The binder covers a helical face of a stress-response A/B barrel domain-containing protein from Microbotryomycetes, where nonpolar side chains lie among polar and charged ones.

Target sequence: MSTITHFVAFRYKATTSDAEQHLVGSSFLALQDQCEHPQRGGKYLTVTGGRNNSPEGFAKGFEHAWVVTFASEEDRAYYLDHDPAHLKFKELAGQHIEDLFVFDFEQGVF

Starting binder, a nanobody: DVQLVESGGGLVQPGGSLRLSCAASESISKYHFMAWYRQGPGEQRELVAVIFDDGEISYADSVKGRFTISRDNAKNMVYLLMSNLRPEDTAVYYCNRYPPDPWGQGTQVTVSS

Predicted starting complex, target first:
Amino acid sequence: MSTITHFVAFRYKATTSDAEQHLVGSSFLALQDQCEHPQRGGKYLTVTGGRNNSPEGFAKGFEHAWVVTFASEEDRAYYLDHDPAHLKFKELAGQHIEDLFVFDFEQGVF
Amino acid sequence: DVQLVESGGGLVQPGGSLRLSCAASESISKYHFMAWYRQGPGEQRELVAVIFDDGEISYADSVKGRFTISRDNAKNMVYLLMSNLRPEDTAVYYCNRYPPDPWGQGTQVTVSS
Repeated sequence: MSTITHFVAFRYKATTSDAEQHLVGSSFLALQDQCEHPQRGGKYLTVTGGRNNSPEGFAKGFEHAWVVTFASEEDRAYYLDHDPAHLKFKELAGQHIEDLFVFDFEQGVF
Repeated sequence: DVQLVESGGGLVQPGGSLRLSCAASESISKYHFMAWYRQGPGEQRELVAVIFDDGEISYADSVKGRFTISRDNAKNMVYLLMSNLRPEDTAVYYCNRYPPDPWGQGTQVTVSS
């Protein structure tokens, strides 16, 4: 079974300060520790991410990005629709972002 | 639900100092961050300072070098030490551990001659 990669990038509102962006970005990383599976218990995803530092200039205004990794489609579905830490994070992020980009894939599947 | 109670506000002259306190009804050691916000007359609420569980801190540009956030996990307290206060710092100050949570009553800081 291949893992599922969930890529997310945010573009922030013009009114969102650097400190607010940092608060949101760190809060996304914290989901790795805060998200717990309701039946198996324990952590079920990993998060890595950060601020764009690409010199190429193709980020299209997106400032932060993260990669979330799930072991299964069931784990992704729980995260997306039910995990209370994720749902609360969406409320926080929604106060500050103007747009987002989401793209999911399995390694090597085209 | 955690309750957060702000205190320590008051009337102070320009250049003065105040220390605000935020008392939590439960342990704050598990929170990813604690933050201070303020809302001036006719303005939107803005983030002033945030302290994360790993000790990292961010400040709004308008208060850098003048304000210091700190936390005391043993006492379930978060503080905002405000120095060199200016009339522009006049606002109701709120603490919050995750802004989608309800806001407390806040504490009024007034900087006036």

Numbering runs sequentially along each chain, not by an antibody scheme. Nothing here is measured: the structures are predicted, and every effect on binding is a model's judgment of the interface. Each design is made from, and compared with, the best so far, called the parent. Mutated positions always belong to the binder.

## Design 1: position 58

The mutation is S to D at position 58, in CDR2, where serine packs against the target's A19 and hydrogen-bonds to its H22. Predicted affinity rises, and this design becomes the parent. Aspartate keeps both contacts and also packs against H22. A carboxylate probably suits histidine better than a hydroxyl does, especially if the ring is protonated.

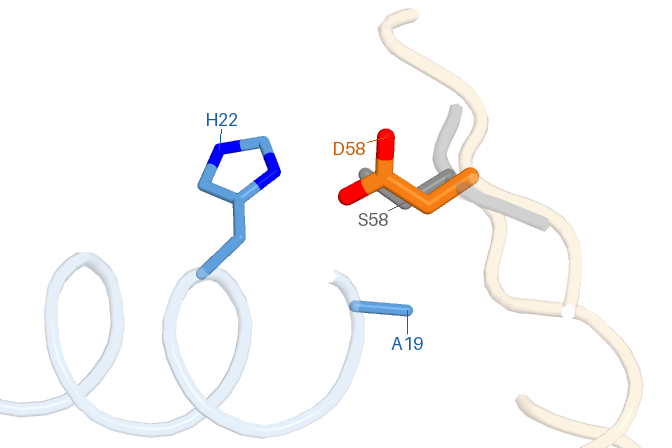
S to D at position 58, with the old side chain gray, the new one orange and the target's A19 and H22 blue. Each close-up shows one of several predicted models, with close polar atoms joined by dashes; the text goes by what most predictions agree on, which may be fewer bonds.

## Design 2: positions 33, 59 and 101

This design combines F to Y at position 33, Y to Q at position 59 and D to S at position 101. The old residues respectively rest on the target's L23, graze its A19 and form a salt bridge with its K88. It is expected to be a weaker binder. The first two contacts persist, but the salt bridge disappears and CDR3 loses some packing. Those losses may matter, though no mutation can be singled out.

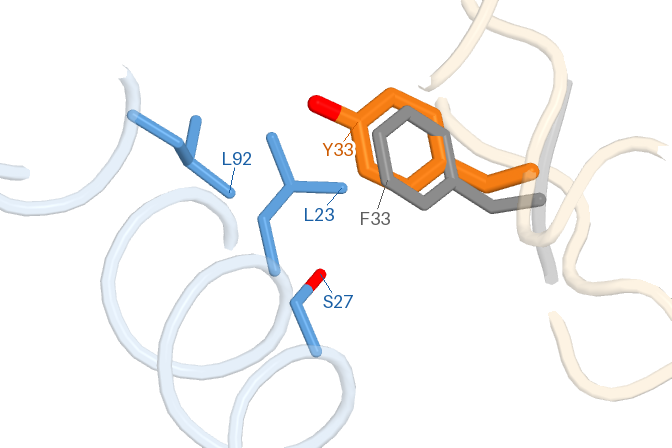
F to Y at position 33, with the target's L23, S27 and L92.

## Design 3: position 56

E to D at position 56 shortens a CDR2 side chain that packs against and hydrogen-bonds to the target's H22. Predicted affinity is about the same, so the parent stays. Aspartate hardly reaches H22, suggesting that this contact is dispensable, perhaps because the binder's D58 already engages the ring.

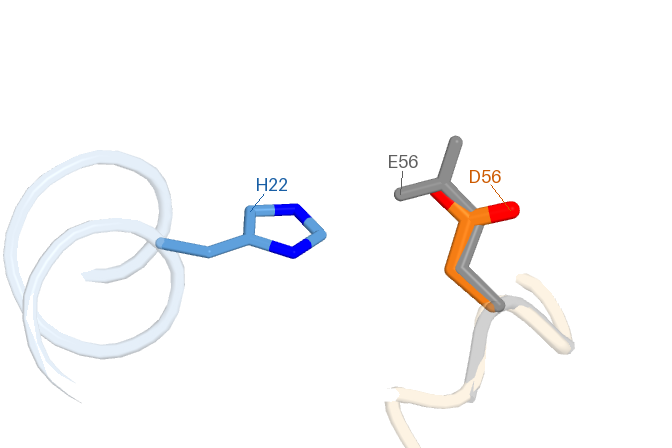
E to D at position 56, with the target's H22.

## Design 4: position 98

Y to F at position 98 removes the hydroxyl from a CDR3 ring lying against the target's K88, F89 and L92. By the model, this design is far less likely to bind. The ring leaves K88 and gains the target's S27, A30 and L31, while the binder's P99 and P100 lose hold of L92. The shifted loop may fit this parent poorly, but the contacts alone do not explain so large a drop.

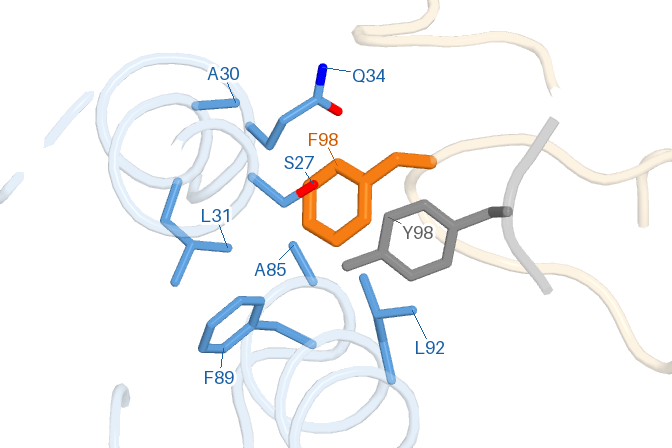
Y to F at position 98, with target residues including S27, A30, L31, F89 and L92.

## Design 5: position 33

Next comes F to S at position 33, in CDR1, where the ring rests on the target's L23. Predicted affinity falls. Serine scarcely meets L23, and the binder's H32 loses its hydrogen bond to the target's S26 backbone. A small polar residue probably leaves the leucine poorly covered.

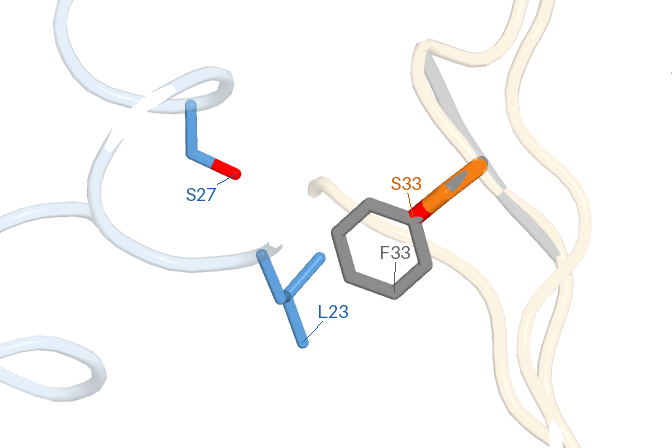
F to S at position 33, with the target's L23 and S27.

## Design 6: positions 58, 98 and 101

The mutations are D to F at position 58, Y to L at position 98 and D to W at position 101. In the parent, these sites respectively bond to the target's H22, pack around its F89 and pair with its K88. A much weaker binder is expected. The model finds no reliable placement, so new contacts are unknown. Losing both acidic partners may contribute.

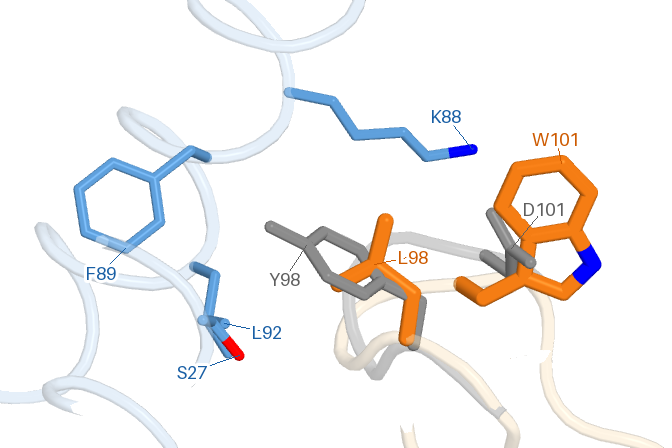
Y to L at position 98 and D to W at position 101, overlaid on the parent's pose beside the target's S27, K88, F89 and L92.

## Design 7: position 32

H to N at position 32 replaces a CDR1 ring that hydrogen-bonds to the target's S26, including its backbone, and packs against S26, S27 and A30. The model rates this design less likely to bind. Asparagine keeps one bond to S26 and the A30 contact. The small polar amide apparently offers nothing to offset the lost packing and backbone bond.

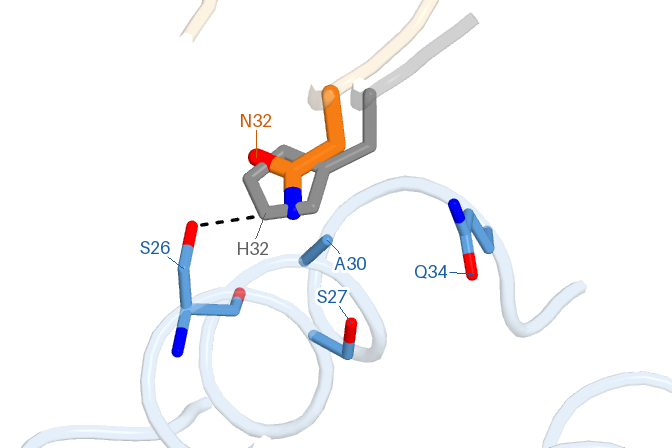
H to N at position 32, with the target's S26, S27, A30 and Q34.

## Design 8: positions 52, 58 and 100

Here F to L at position 52 accompanies D to Y at position 58 and P to G at position 100. The phenylalanine covers the target's H22 and L23, the aspartate bonds to H22, and the proline touches its E91 and L92. Predicted affinity falls steeply, and no dependable pose emerges. Altered packing, lost charge and a looser CDR3 could all contribute.

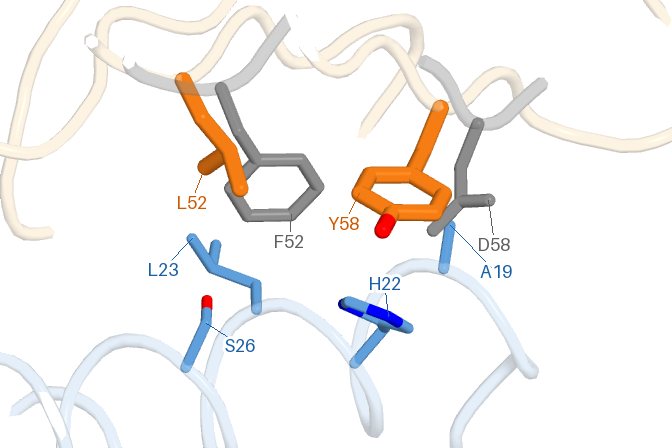
F to L at position 52 and D to Y at position 58, with the target's A19, H22, L23 and S26.

## Design 9: position 52

F to Y at position 52 adds a hydroxyl to the CDR2 ring covering the target's H22 and L23. This design is expected to be a stronger binder and becomes the parent, with D58 retained. Tyrosine keeps both contacts and hydrogen-bonds to the L23 backbone, which probably anchors the ring to the helix.

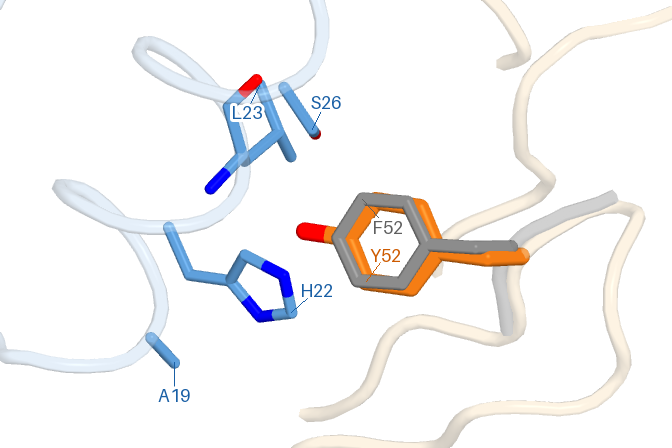
F to Y at position 52, with the target's A19, H22, L23 and S26.

## Design 10: position 33

F to Y at position 33, now alone, adds a hydroxyl to another ring resting on the target's L23. Predicted affinity falls sharply. Tyrosine still covers L23 but gains no hydrogen bond, while CDR3 shifts toward the target's S27 and Q34, losing contacts with its K88, E91 and L92. In these surroundings, the unpaired hydroxyl may displace the loop.

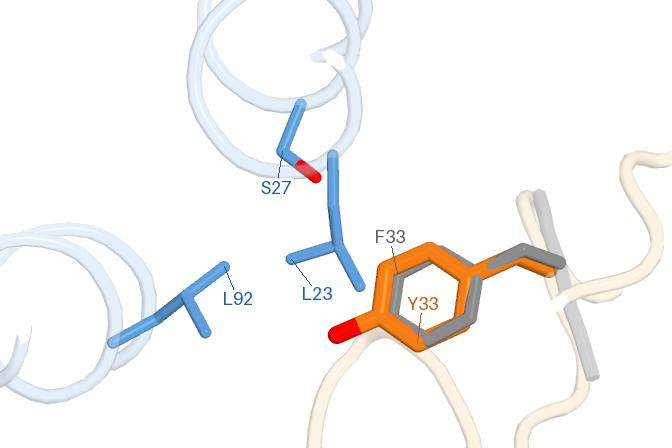
F to Y at position 33, with the target's L23, S27 and L92.

## Design 11: positions 33, 52 and 100

F to Y at position 33 is joined by Y to I at position 52 and P to Q at position 100. Both old rings touch the target's L23, and the proline meets its K88, E91 and L92. Binding is far less likely, by the model, and the binder's placement is uncertain. Isoleucine cannot make tyrosine's hydrogen bond, but the first mutation alone was already costly.

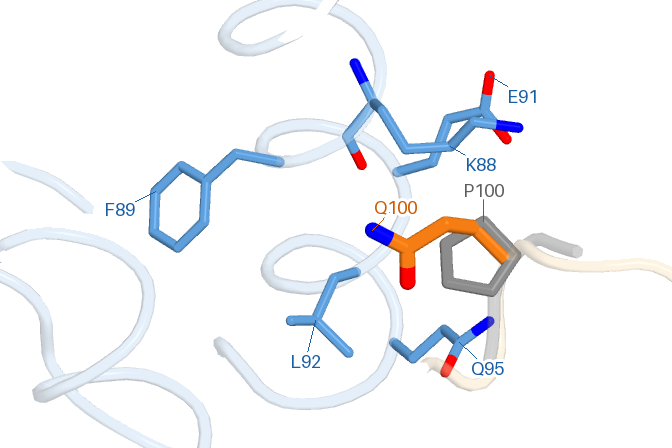
P to Q at position 100, overlaid on the parent's pose beside the target's K88, F89, E91, L92 and Q95.

## Design 12: position 98

Y to L at position 98 puts a branched side chain where the ring meets the target's K88, F89 and L92. The result is expected to be a much weaker binder. Leucine only brushes the surface and misses F89, while the binder's H32 leaves the target's S26 for its D33. This site seems to need an aromatic ring's reach and breadth.

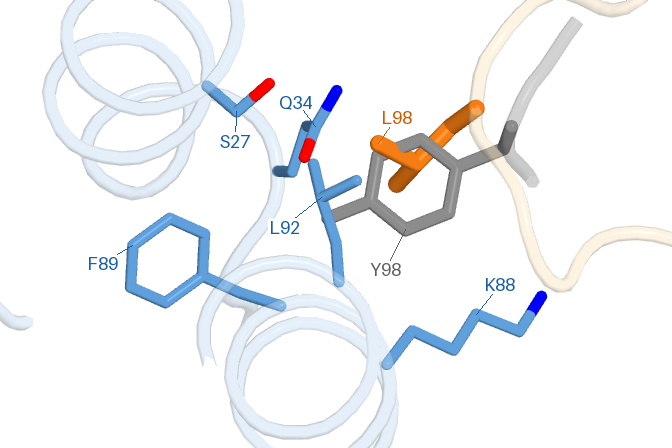
Y to L at position 98, with the target's S27, Q34, K88, F89 and L92.

## Design 13: positions 32, 33 and 98

The mutations are H to V at position 32, F to Y at position 33 and Y to F at position 98. The histidine bonds to the target's S26 and touches its S27 and A30, the phenylalanine covers L23, and the tyrosine meets K88, F89 and L92. Predicted affinity rises, and all three pass into the new parent.

The binder's V32 touches only A30, its Y33 keeps L23 and now hydrogen-bonds to S27, and its F98 spans S27, A30, L31, F89 and L92. Two of these mutations were very costly alone, so the gain appears cooperative. Perhaps the smaller valine lets both rings settle, but no design isolates its role.

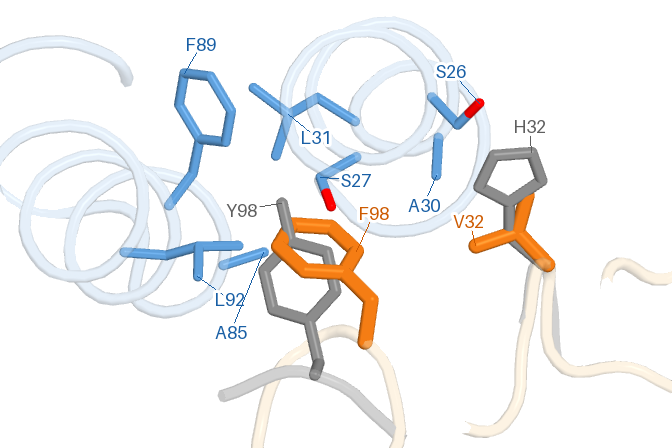
H to V at position 32 and Y to F at position 98, with the parent overlaid on this design's pose near target residues including S26, A30, L31 and F89.

## Design 14: positions 50, 98 and 99

This design makes V to F at position 50, F to L at position 98 and P to S at position 99. The valine touches the target's L23, the ring spans its L31 and F89, and the proline meets its Q34, A85 and K88. Predicted affinity falls heavily, with no trustworthy pose. Losing the ring echoes design 12, though crowding or loop flexibility could also matter.

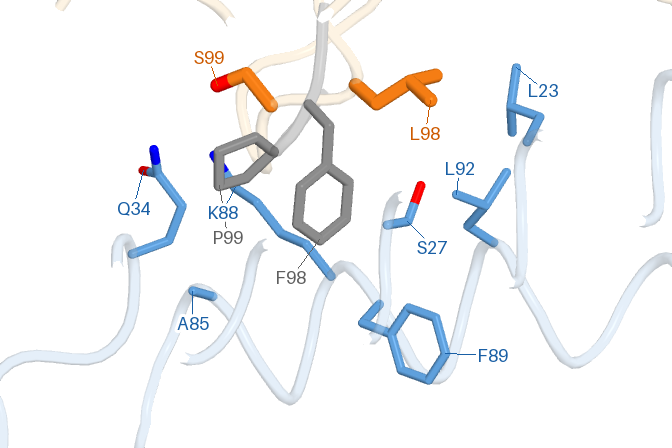
F to L at position 98 and P to S at position 99, overlaid on the parent's pose near target residues including Q34, A85, K88 and F89.

## Design 15: positions 52, 58 and 98

Y to F at position 52 and D to G at position 58 remove groups that hydrogen-bond to the target's L23 backbone and H22, while F to Y at position 98 alters the ring against its L31 and F89. The model finds this design much less likely to bind and cannot place it with confidence. The missing bonds and the added hydroxyl are plausible causes that cannot be separated.

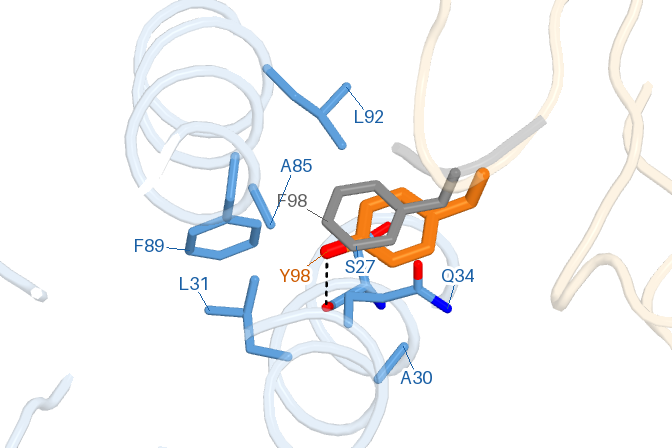
F to Y at position 98, with target residues including A30, L31, F89 and L92.

## Design 16: position 32

V to T at position 32 swaps a methyl for a hydroxyl on the side chain touching the target's A30. A weaker binder is expected. Threonine keeps that contact, and the binder's F98 gains the target's Q34, so the contacts offer little explanation. Partly burying an unpaired hydroxyl may be the cost.

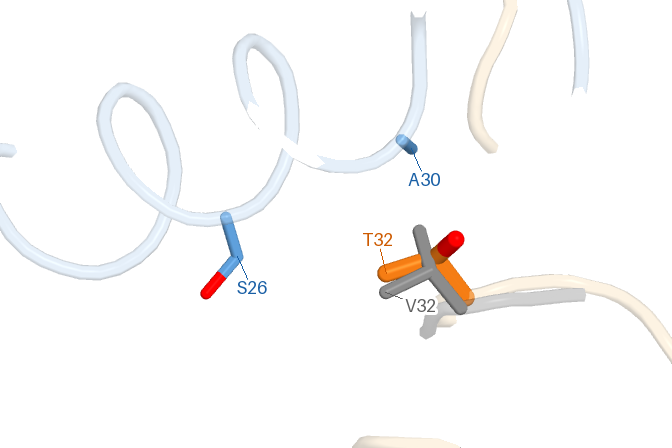
V to T at position 32, with the target's S26 and A30.

## What the target wants

Design 13 is the best overall, carrying V32, Y33, Y52, D58 and F98. Its modelled interface is confident, and it is expected to be a far stronger binder than the starting nanobody.

Final sequence: DVQLVESGGGLVQPGGSLRLSCAASESISKYVYMAWYRQGPGEQRELVAVIYDDGEIDYADSVKGRFTISRDNAKNMVYLLMSNLRPEDTAVYYCNRFPPDPWGQGTQVTVSS

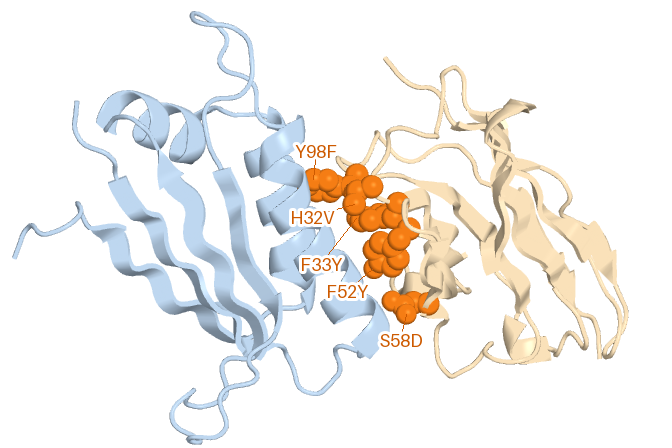
The whole final complex, with the target pale blue, the binder pale orange and side chains that differ from the start as orange spheres.

The predictions favor an aspartate at binder position 58 facing the target's H22, and a tyrosine at 52 bonding to its L23 backbone. The binder's L47, V50 and an aromatic residue at 33 cover L23 itself. Position 98 needs a ring against the target's F89 and L92, followed by prolines that meet its K88, although these are never mutated alone. Position 56 tolerates a shorter acid.

The favored arrangement combines a nonpolar valine at 32 against the target's A30, a tyrosine at 33 bonding to its S27, and a phenylalanine at 98 reaching its L31. The predictions argue against introducing either of those rings alone, and against asparagine or threonine at 32, serine at 33 and leucine at 98.